Side-chain edits in a minibinder against a Bacteroidota sigma factor

A tyrosine set among aliphatic and acidic side chains marks a largely helical site on the target, a sigma-70 family RNA polymerase sigma factor from Bacteroidota, possibly represented here by one domain. All structures and effects described were computed from predicted complexes, and none was measured.

Target sequence: MHPDQRFINYLQHNDSRGIVEIYHLYADKIVRMIRHNNGDEADAADILQEALIDIYRLSADGKFVLTCPFEAFLVTVCKRKWFNVLKKKSGNPVTKSLDDGFTFEQNDETEANGIADQLERENTVMQVLETMGSTCRDIIKACMGKEHQEKIAEQLGLTYAYLRKKKSECMAQLGRLVKAHPLFNREQ

Starting 65-residue binder: SEEEKEIIELLRKGDIKKALRFLFKIGFRPEFSEEAKEIMREFIEKYIGNDIKYILLRALIEKYL

In silico complex, binder last:
Amino acid sequence: MHPDQRFINYLQHNDSRGIVEIYHLYADKIVRMIRHNNGDEADAADILQEALIDIYRLSADGKFVLTCPFEAFLVTVCKRKWFNVLKKKSGNPVTKSLDDGFTFEQNDETEANGIADQLERENTVMQVLETMGSTCRDIIKACMGKEHQEKIAEQLGLTYAYLRKKKSECMAQLGRLVKAHPLFNREQ
Amino acid sequence: SEEEKEIIELLRKGDIKKALRFLFKIGFRPEFSEEAKEIMREFIEKYIGNDIKYILLRALIEKYL
């Protein structure tokens, strides 16, 4: 467990003073990175907000353990999010240099990238789920909880037999869509 | 001030994303009036919910309180 675990705890527990400390320590660094890479201050604000939300969600079950400095992790997540924004703009996906002058120990960069990879995979699955039809989305989300499927069927206005069959079909479709997603295709 | 009017208008509209951008832009700039702070306190209380966007908004607004 890294000493910077305290920043993860601040987000997990909605500690306003701790969250302000994160902004105080890192906001300017993110602004500089985004500005060096064809962005502005509003972009930096959005990217930092999105990164902190992702980290909050990752920390929600209390099992996330930070194994690198929080700065290395945060910068890595923000860099990846900014690259995705640049790719979506479709006009200029190529950046000559992403290196913004941040220098981290090699082990810290490796750990930060590993955690960021996990976060991107989890976000991609949720993103794909949101593109599915409402029936599949509702069934999959309900089944992620701890309720019995018979009660879930009743709550959704479905027969138990239909729920079981539709869940199987929806999960197969989710798997196919996730596998076809550019993130998973490009990992080769 | 114009900054006070802008943040209050964004909060009244419920435009949380623009409010976060604005608070981020003004950073550690100096204080809002006591009148503006009171309006901000009311908005924090109104939006104390489970939505993570409001948690970040609350944190940034409390910096000025």

The binder approached mainly through helices 2 and 4, with its Phe24 lying against that tyrosine, target Tyr23. Each mutant was made from, and compared with, the working design, meaning the best so far. All edits were in the binder.

Leu20Arg with Ala59Glu was predicted to bind far worse. Leu20 had rested on target Gln49, and Ala59 on target Ser16 and Ile19. The mutant could not be placed reliably. A larger, charged residue may fit poorly in the space alanine occupied, although either edit could have been responsible.

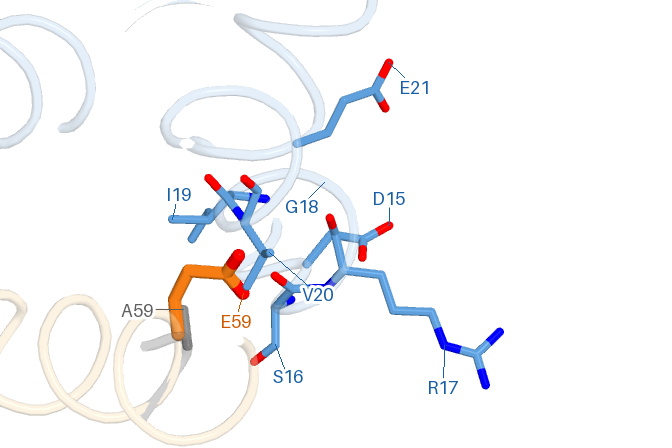
Ala59Glu, overlaid on the earlier design's pose near target Ser16 and Ile19, with the old side chain gray, the new one orange and target residues blue. Here and below, any dashes link polar atoms that lie close in one sampled model; the description keeps to bonds found in a majority of the models.

Leu56Phe with Arg58Lys left predicted binding about the same. In helix 4, Phe56 retained target Leu52 and Ile53 and exchanged Gln49 for Leu11 and Ile19, suggesting room for another hydrophobic shape. Arg58 had only grazed target Ser16, and lysine found no lasting partner. Neither edit was kept.

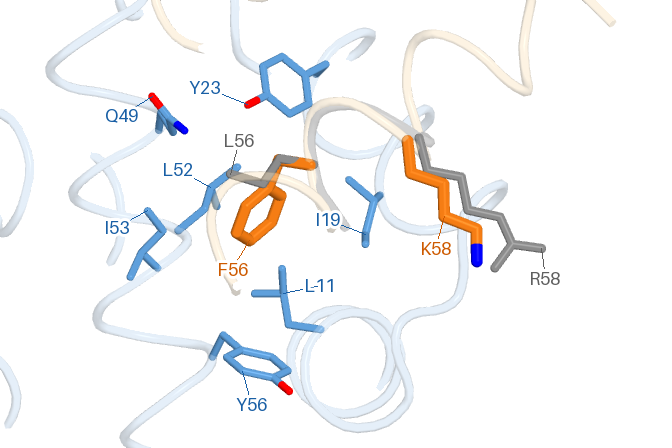
Leu56Phe and Arg58Lys, with target Leu11, Ile19, Leu52 and Ile53.

Glu3Asp with Lys63Asn was favored by the calculation and became the working design. Position 3, in helix 1, stayed clear of the target, while position 63, in helix 4, lay against target Val20 before and after. These unchanged contacts did not explain the gain.

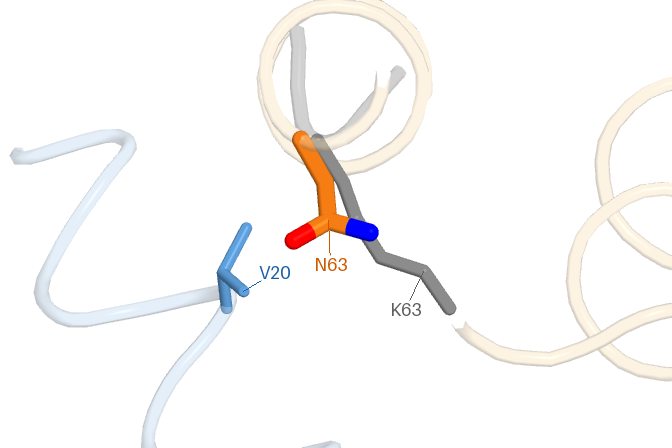
Lys63Asn beside target Val20.

Gly27Tyr made the binder less likely to bind, by the model. The loop glycine had made no persistent target contact, and the mutant's placement was uncertain. The loop may need glycine's backbone freedom, or may lack space for a ring.

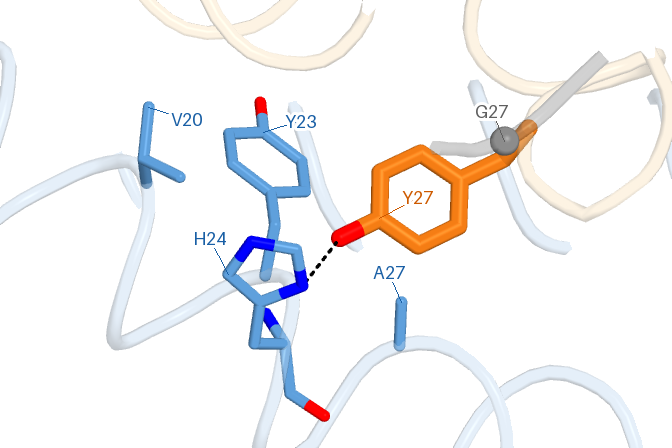
Gly27Tyr near target Val20, Tyr23, His24 and Ala27.

Lys25Arg with Pro30Val was predicted to strengthen binding, and both edits were carried forward. Arginine preserved the positive charge in helix 2 and, like lysine, only brushed target Glu41. Loop position 30 had no regular partner in either form, so the source of the improvement was unclear.

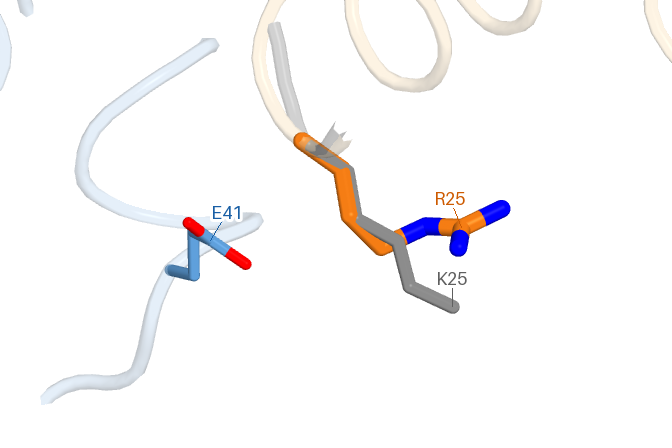
Lys25Arg beside target Glu41.

Arg21His was predicted to destabilize the complex greatly. Arg21, in helix 2, had formed a salt bridge with target Asp46. Histidine, shorter and mostly uncharged, lay against target Ala45 instead, and binder Phe24 lost contact with target Glu41. This single edit suggested that the charge pair was an important anchor.

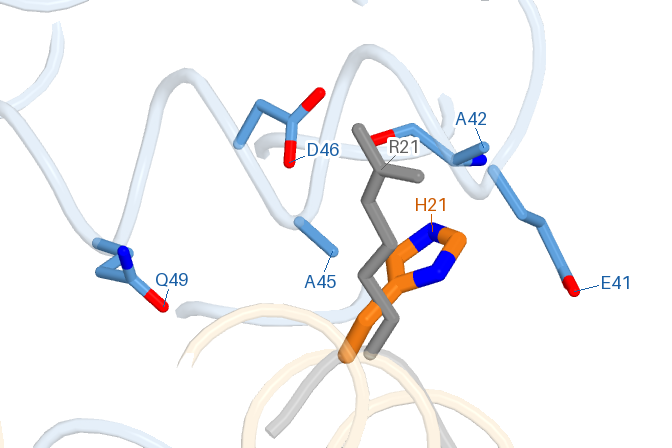
Arg21His, with target Glu41, Ala45 and Asp46.

The calculation strongly disfavored Leu20Ser with Leu56Arg. Serine gave up the contact with target Gln49, while Arg56 left Gln49 and Leu52 for Tyr23. Binder Phe24 and Leu60 both lost their packing against that tyrosine, and binder Ile55 shifted from target Asn14 to Ile19. A charge in this hydrophobic region plausibly disturbed its neighbors, but the edits were not separated.

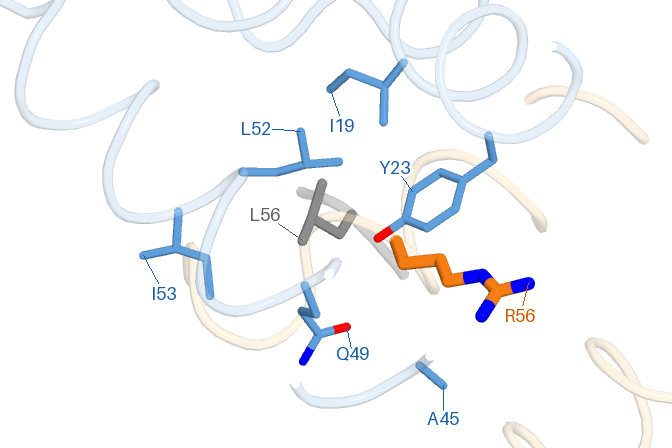
Leu56Arg among target Tyr23, Gln49 and Leu52.

The mutant carrying Leu60Asp and Asn63Gln was far less likely to bind, by the model, and had no dependable pose. Leu60 had covered target Tyr23, and Asn63 had touched target Val20. Replacing a nonpolar partner of the ring with a carboxylate seemed the more disruptive change chemically.

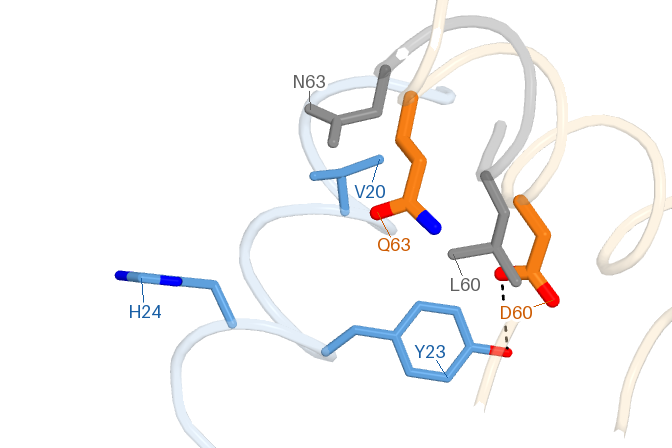
Leu60Asp and Asn63Gln near target Val20 and Tyr23.

Lys17Phe with Arg25Gln was predicted to weaken binding. In helix 2, Lys17 had bridged to target Asp46 in the starting design but by now only skirted Asp46 and Gln49. Phenylalanine packed against Asp46, and Gln25 lightly touched target Glu41 and Ala42. Removing two positive charges beside acidic residues may have outweighed the added packing.

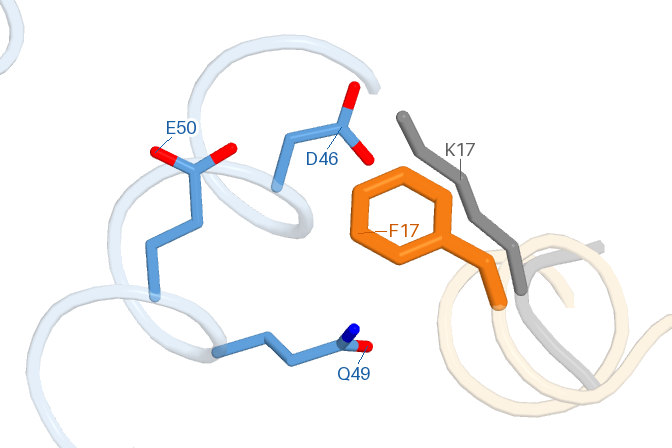
Lys17Phe, with target Asp46, Gln49 and Glu50.

Predicted binding was far worse for Lys17Asn with Phe24Ala, which yielded no trustworthy arrangement of the chains. Lys17 had been peripheral, whereas the Phe24 ring had reached from helix 2 to target Tyr23, Ala27, Val31, Glu41 and Ala45. A methyl group could hardly fill that pocket, though the paired edits left the cause open.

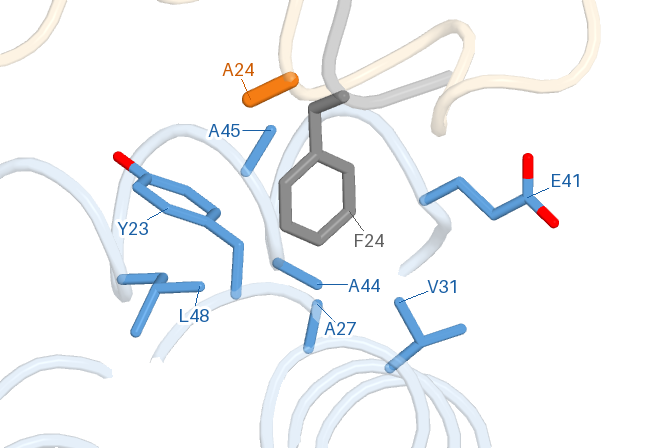
Phe24Ala, with target Tyr23, Ala27, Val31, Glu41 and Ala45.

Ile52Pro was predicted to bind far better and entered the working design. This loop residue had touched target Ile53 and Tyr56, and proline kept only Tyr56. Elsewhere, binder Leu20 gained target Ala45, Arg21 gained target Ala42, and Phe24 formed a backbone hydrogen bond to target Tyr23, while binder Ile55 lost target Asn14. Proline may have stiffened the loop before helix 4 and thereby seated both helices better.

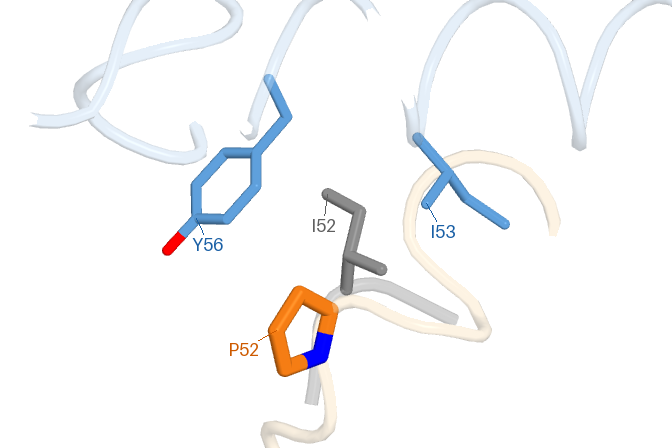
Ile52Pro beside target Ile53 and Tyr56.

Gly27Trp with Leu57Ser was predicted to weaken binding sharply, and the model could not settle on a pose. Gly27 now lay just within reach of target Tyr23 and His24, and Leu57, in helix 4, made a backbone hydrogen bond to target Gln49. Crowding at position 27 would agree with the tyrosine mutant, but serine could also have unsettled helix 4.

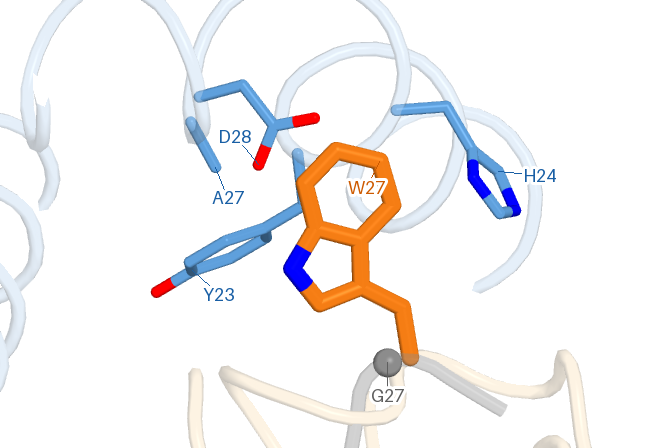
Gly27Trp near target Tyr23, His24, Ala27 and Asp28.

Phe24Ala alone was disfavored by the calculation. The backbone hydrogen bond to target Tyr23 survived, but all packing in the pocket, which now included Ala44 and Leu48, disappeared. Binder Leu56 gained Tyr23, while Arg25 lost target Glu41 and Asn63 lost a hydrogen bond to the backbone of target Ser16. The ring thus appeared to matter in its own right.

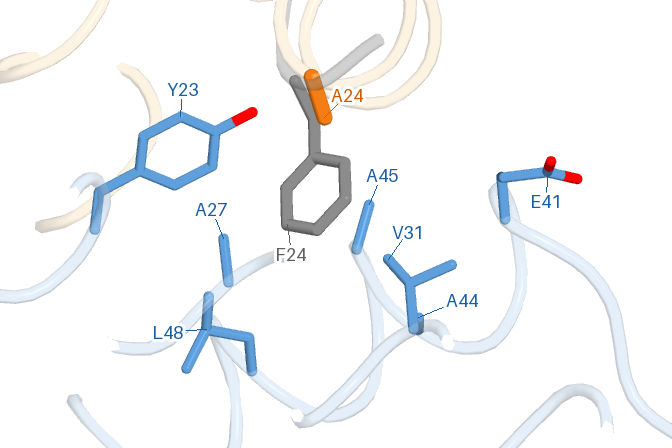
Phe24Ala, with target Tyr23, Val31, Ala44 and Leu48.

Phe24Met was also predicted to bind worse. Methionine maintained the backbone hydrogen bond and packed against target Tyr23, Ala45 and Leu48, but missed Ala27, Val31, Glu41 and Ala44. Binder Arg25 again lost Glu41. Hydrophobic character alone seemed insufficient without the breadth of a ring.

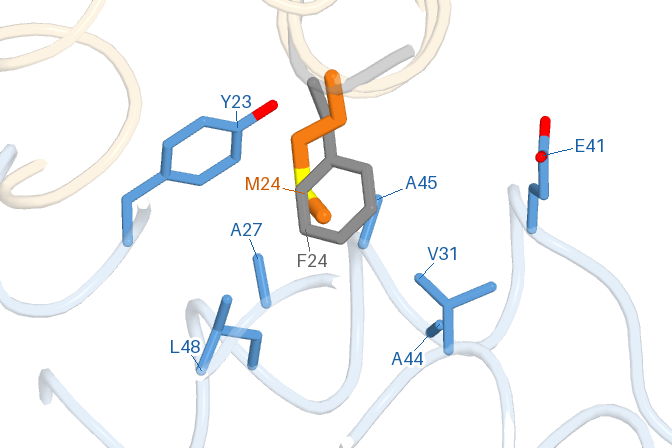
Phe24Met, with target Tyr23, Ala27, Val31, Ala45 and Leu48.

Leu60Phe with Asn63Gln made no appreciable difference to predicted binding and was not retained. Phenylalanine took over the packing on target Tyr23, and glutamine stayed on target Val20 but lost the hydrogen bond to Ser16. Tolerance of Gln63 here pointed to Asp60 as the likelier cause of the earlier loss, although the working design had since changed.

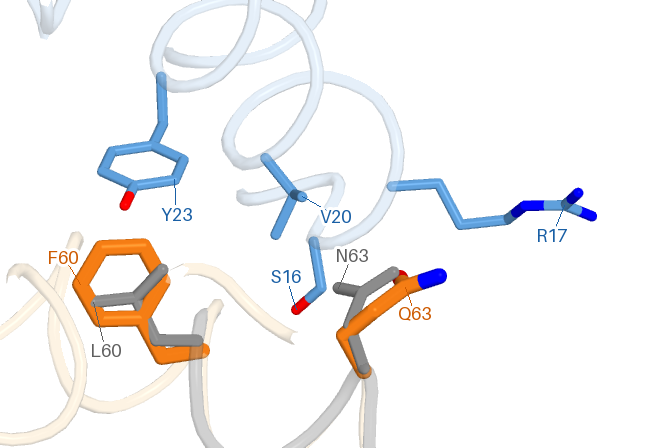
Leu60Phe and Asn63Gln, with target Ser16, Val20 and Tyr23.

With Leu20Asn and Glu62Lys, the binder was about as likely to bind, by the model, and the working design stood. Asn20 traded packing on target Ala45 and Gln49 for a hydrogen bond to the Ala45 backbone. Lys62, in helix 4, still touched target Ser16 but no longer hydrogen-bonded to it. Binder Lys17 regained its salt bridge with target Asp46, while Leu57 lost its bond to Gln49, so gains and losses may have balanced.

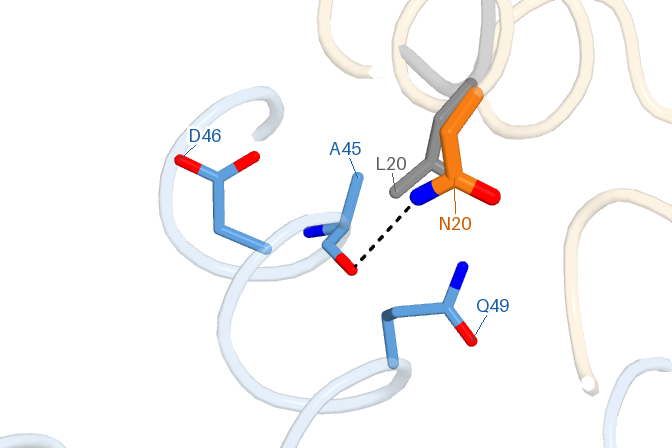
Leu20Asn, with target Ala45, Asp46 and Gln49.

Leu20His with Leu56Gln was predicted to destabilize the complex. Histidine kept target Ala45 and Gln49 and added a hydrogen bond to Tyr23. Gln56 touched Tyr23 and Gln49 but abandoned target Leu48 and Leu52. Binder Ile55 also left target Leu52 and Ile53, and Phe24 lost its backbone bond to Tyr23. Since a polar residue had been tolerated at position 20, reduced hydrophobic packing around position 56 was the more plausible cause.

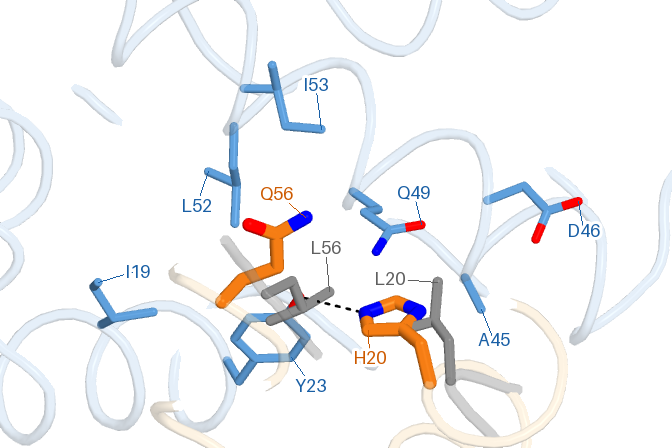
Leu20His and Leu56Gln, with target Tyr23, Ala45, Gln49 and Leu52.

The best design overall combined Glu3Asp, Lys25Arg, Pro30Val, Ile52Pro and Lys63Asn. It had a confidently modelled interface and was predicted to bind far better than the starting binder.

Final sequence: SEDEKEIIELLRKGDIKKALRFLFRIGFRVEFSEEAKEIMREFIEKYIGNDPKYILLRALIENYL

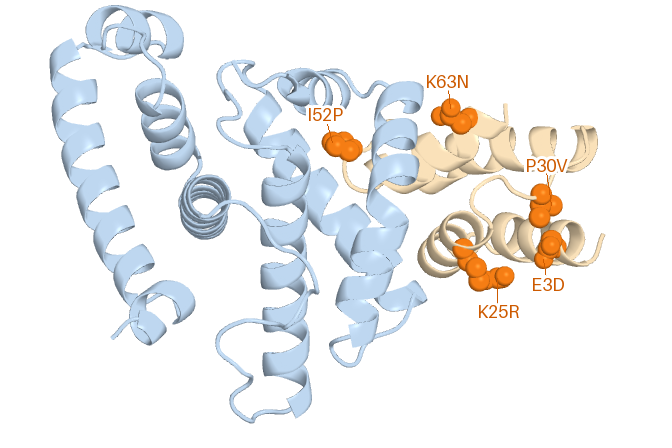
The whole final complex, with the target pale blue, the binder pale orange and side chains differing from the start as orange spheres.

Against this target, the predictions favored an aromatic ring at binder position 24, filling the pocket between target Tyr23, Val31 and Ala45, and arginine at 21 to pair with target Asp46. They favored proline at 52, beside target Tyr56, and hydrophobic residues at 56 and 60, facing target Leu52 and Tyr23 respectively, where leucine and phenylalanine both served. On the weaker evidence of paired edits, positive charges at 17 and 25 and a small residue at 59 were worth preserving, while positions 20, 62 and 63 accepted some variation. The calculations argued against bulky rings in place of Gly27, smaller side chains at 24, loss of the Arg21 salt bridge, and polar or charged residues at 56 and 60.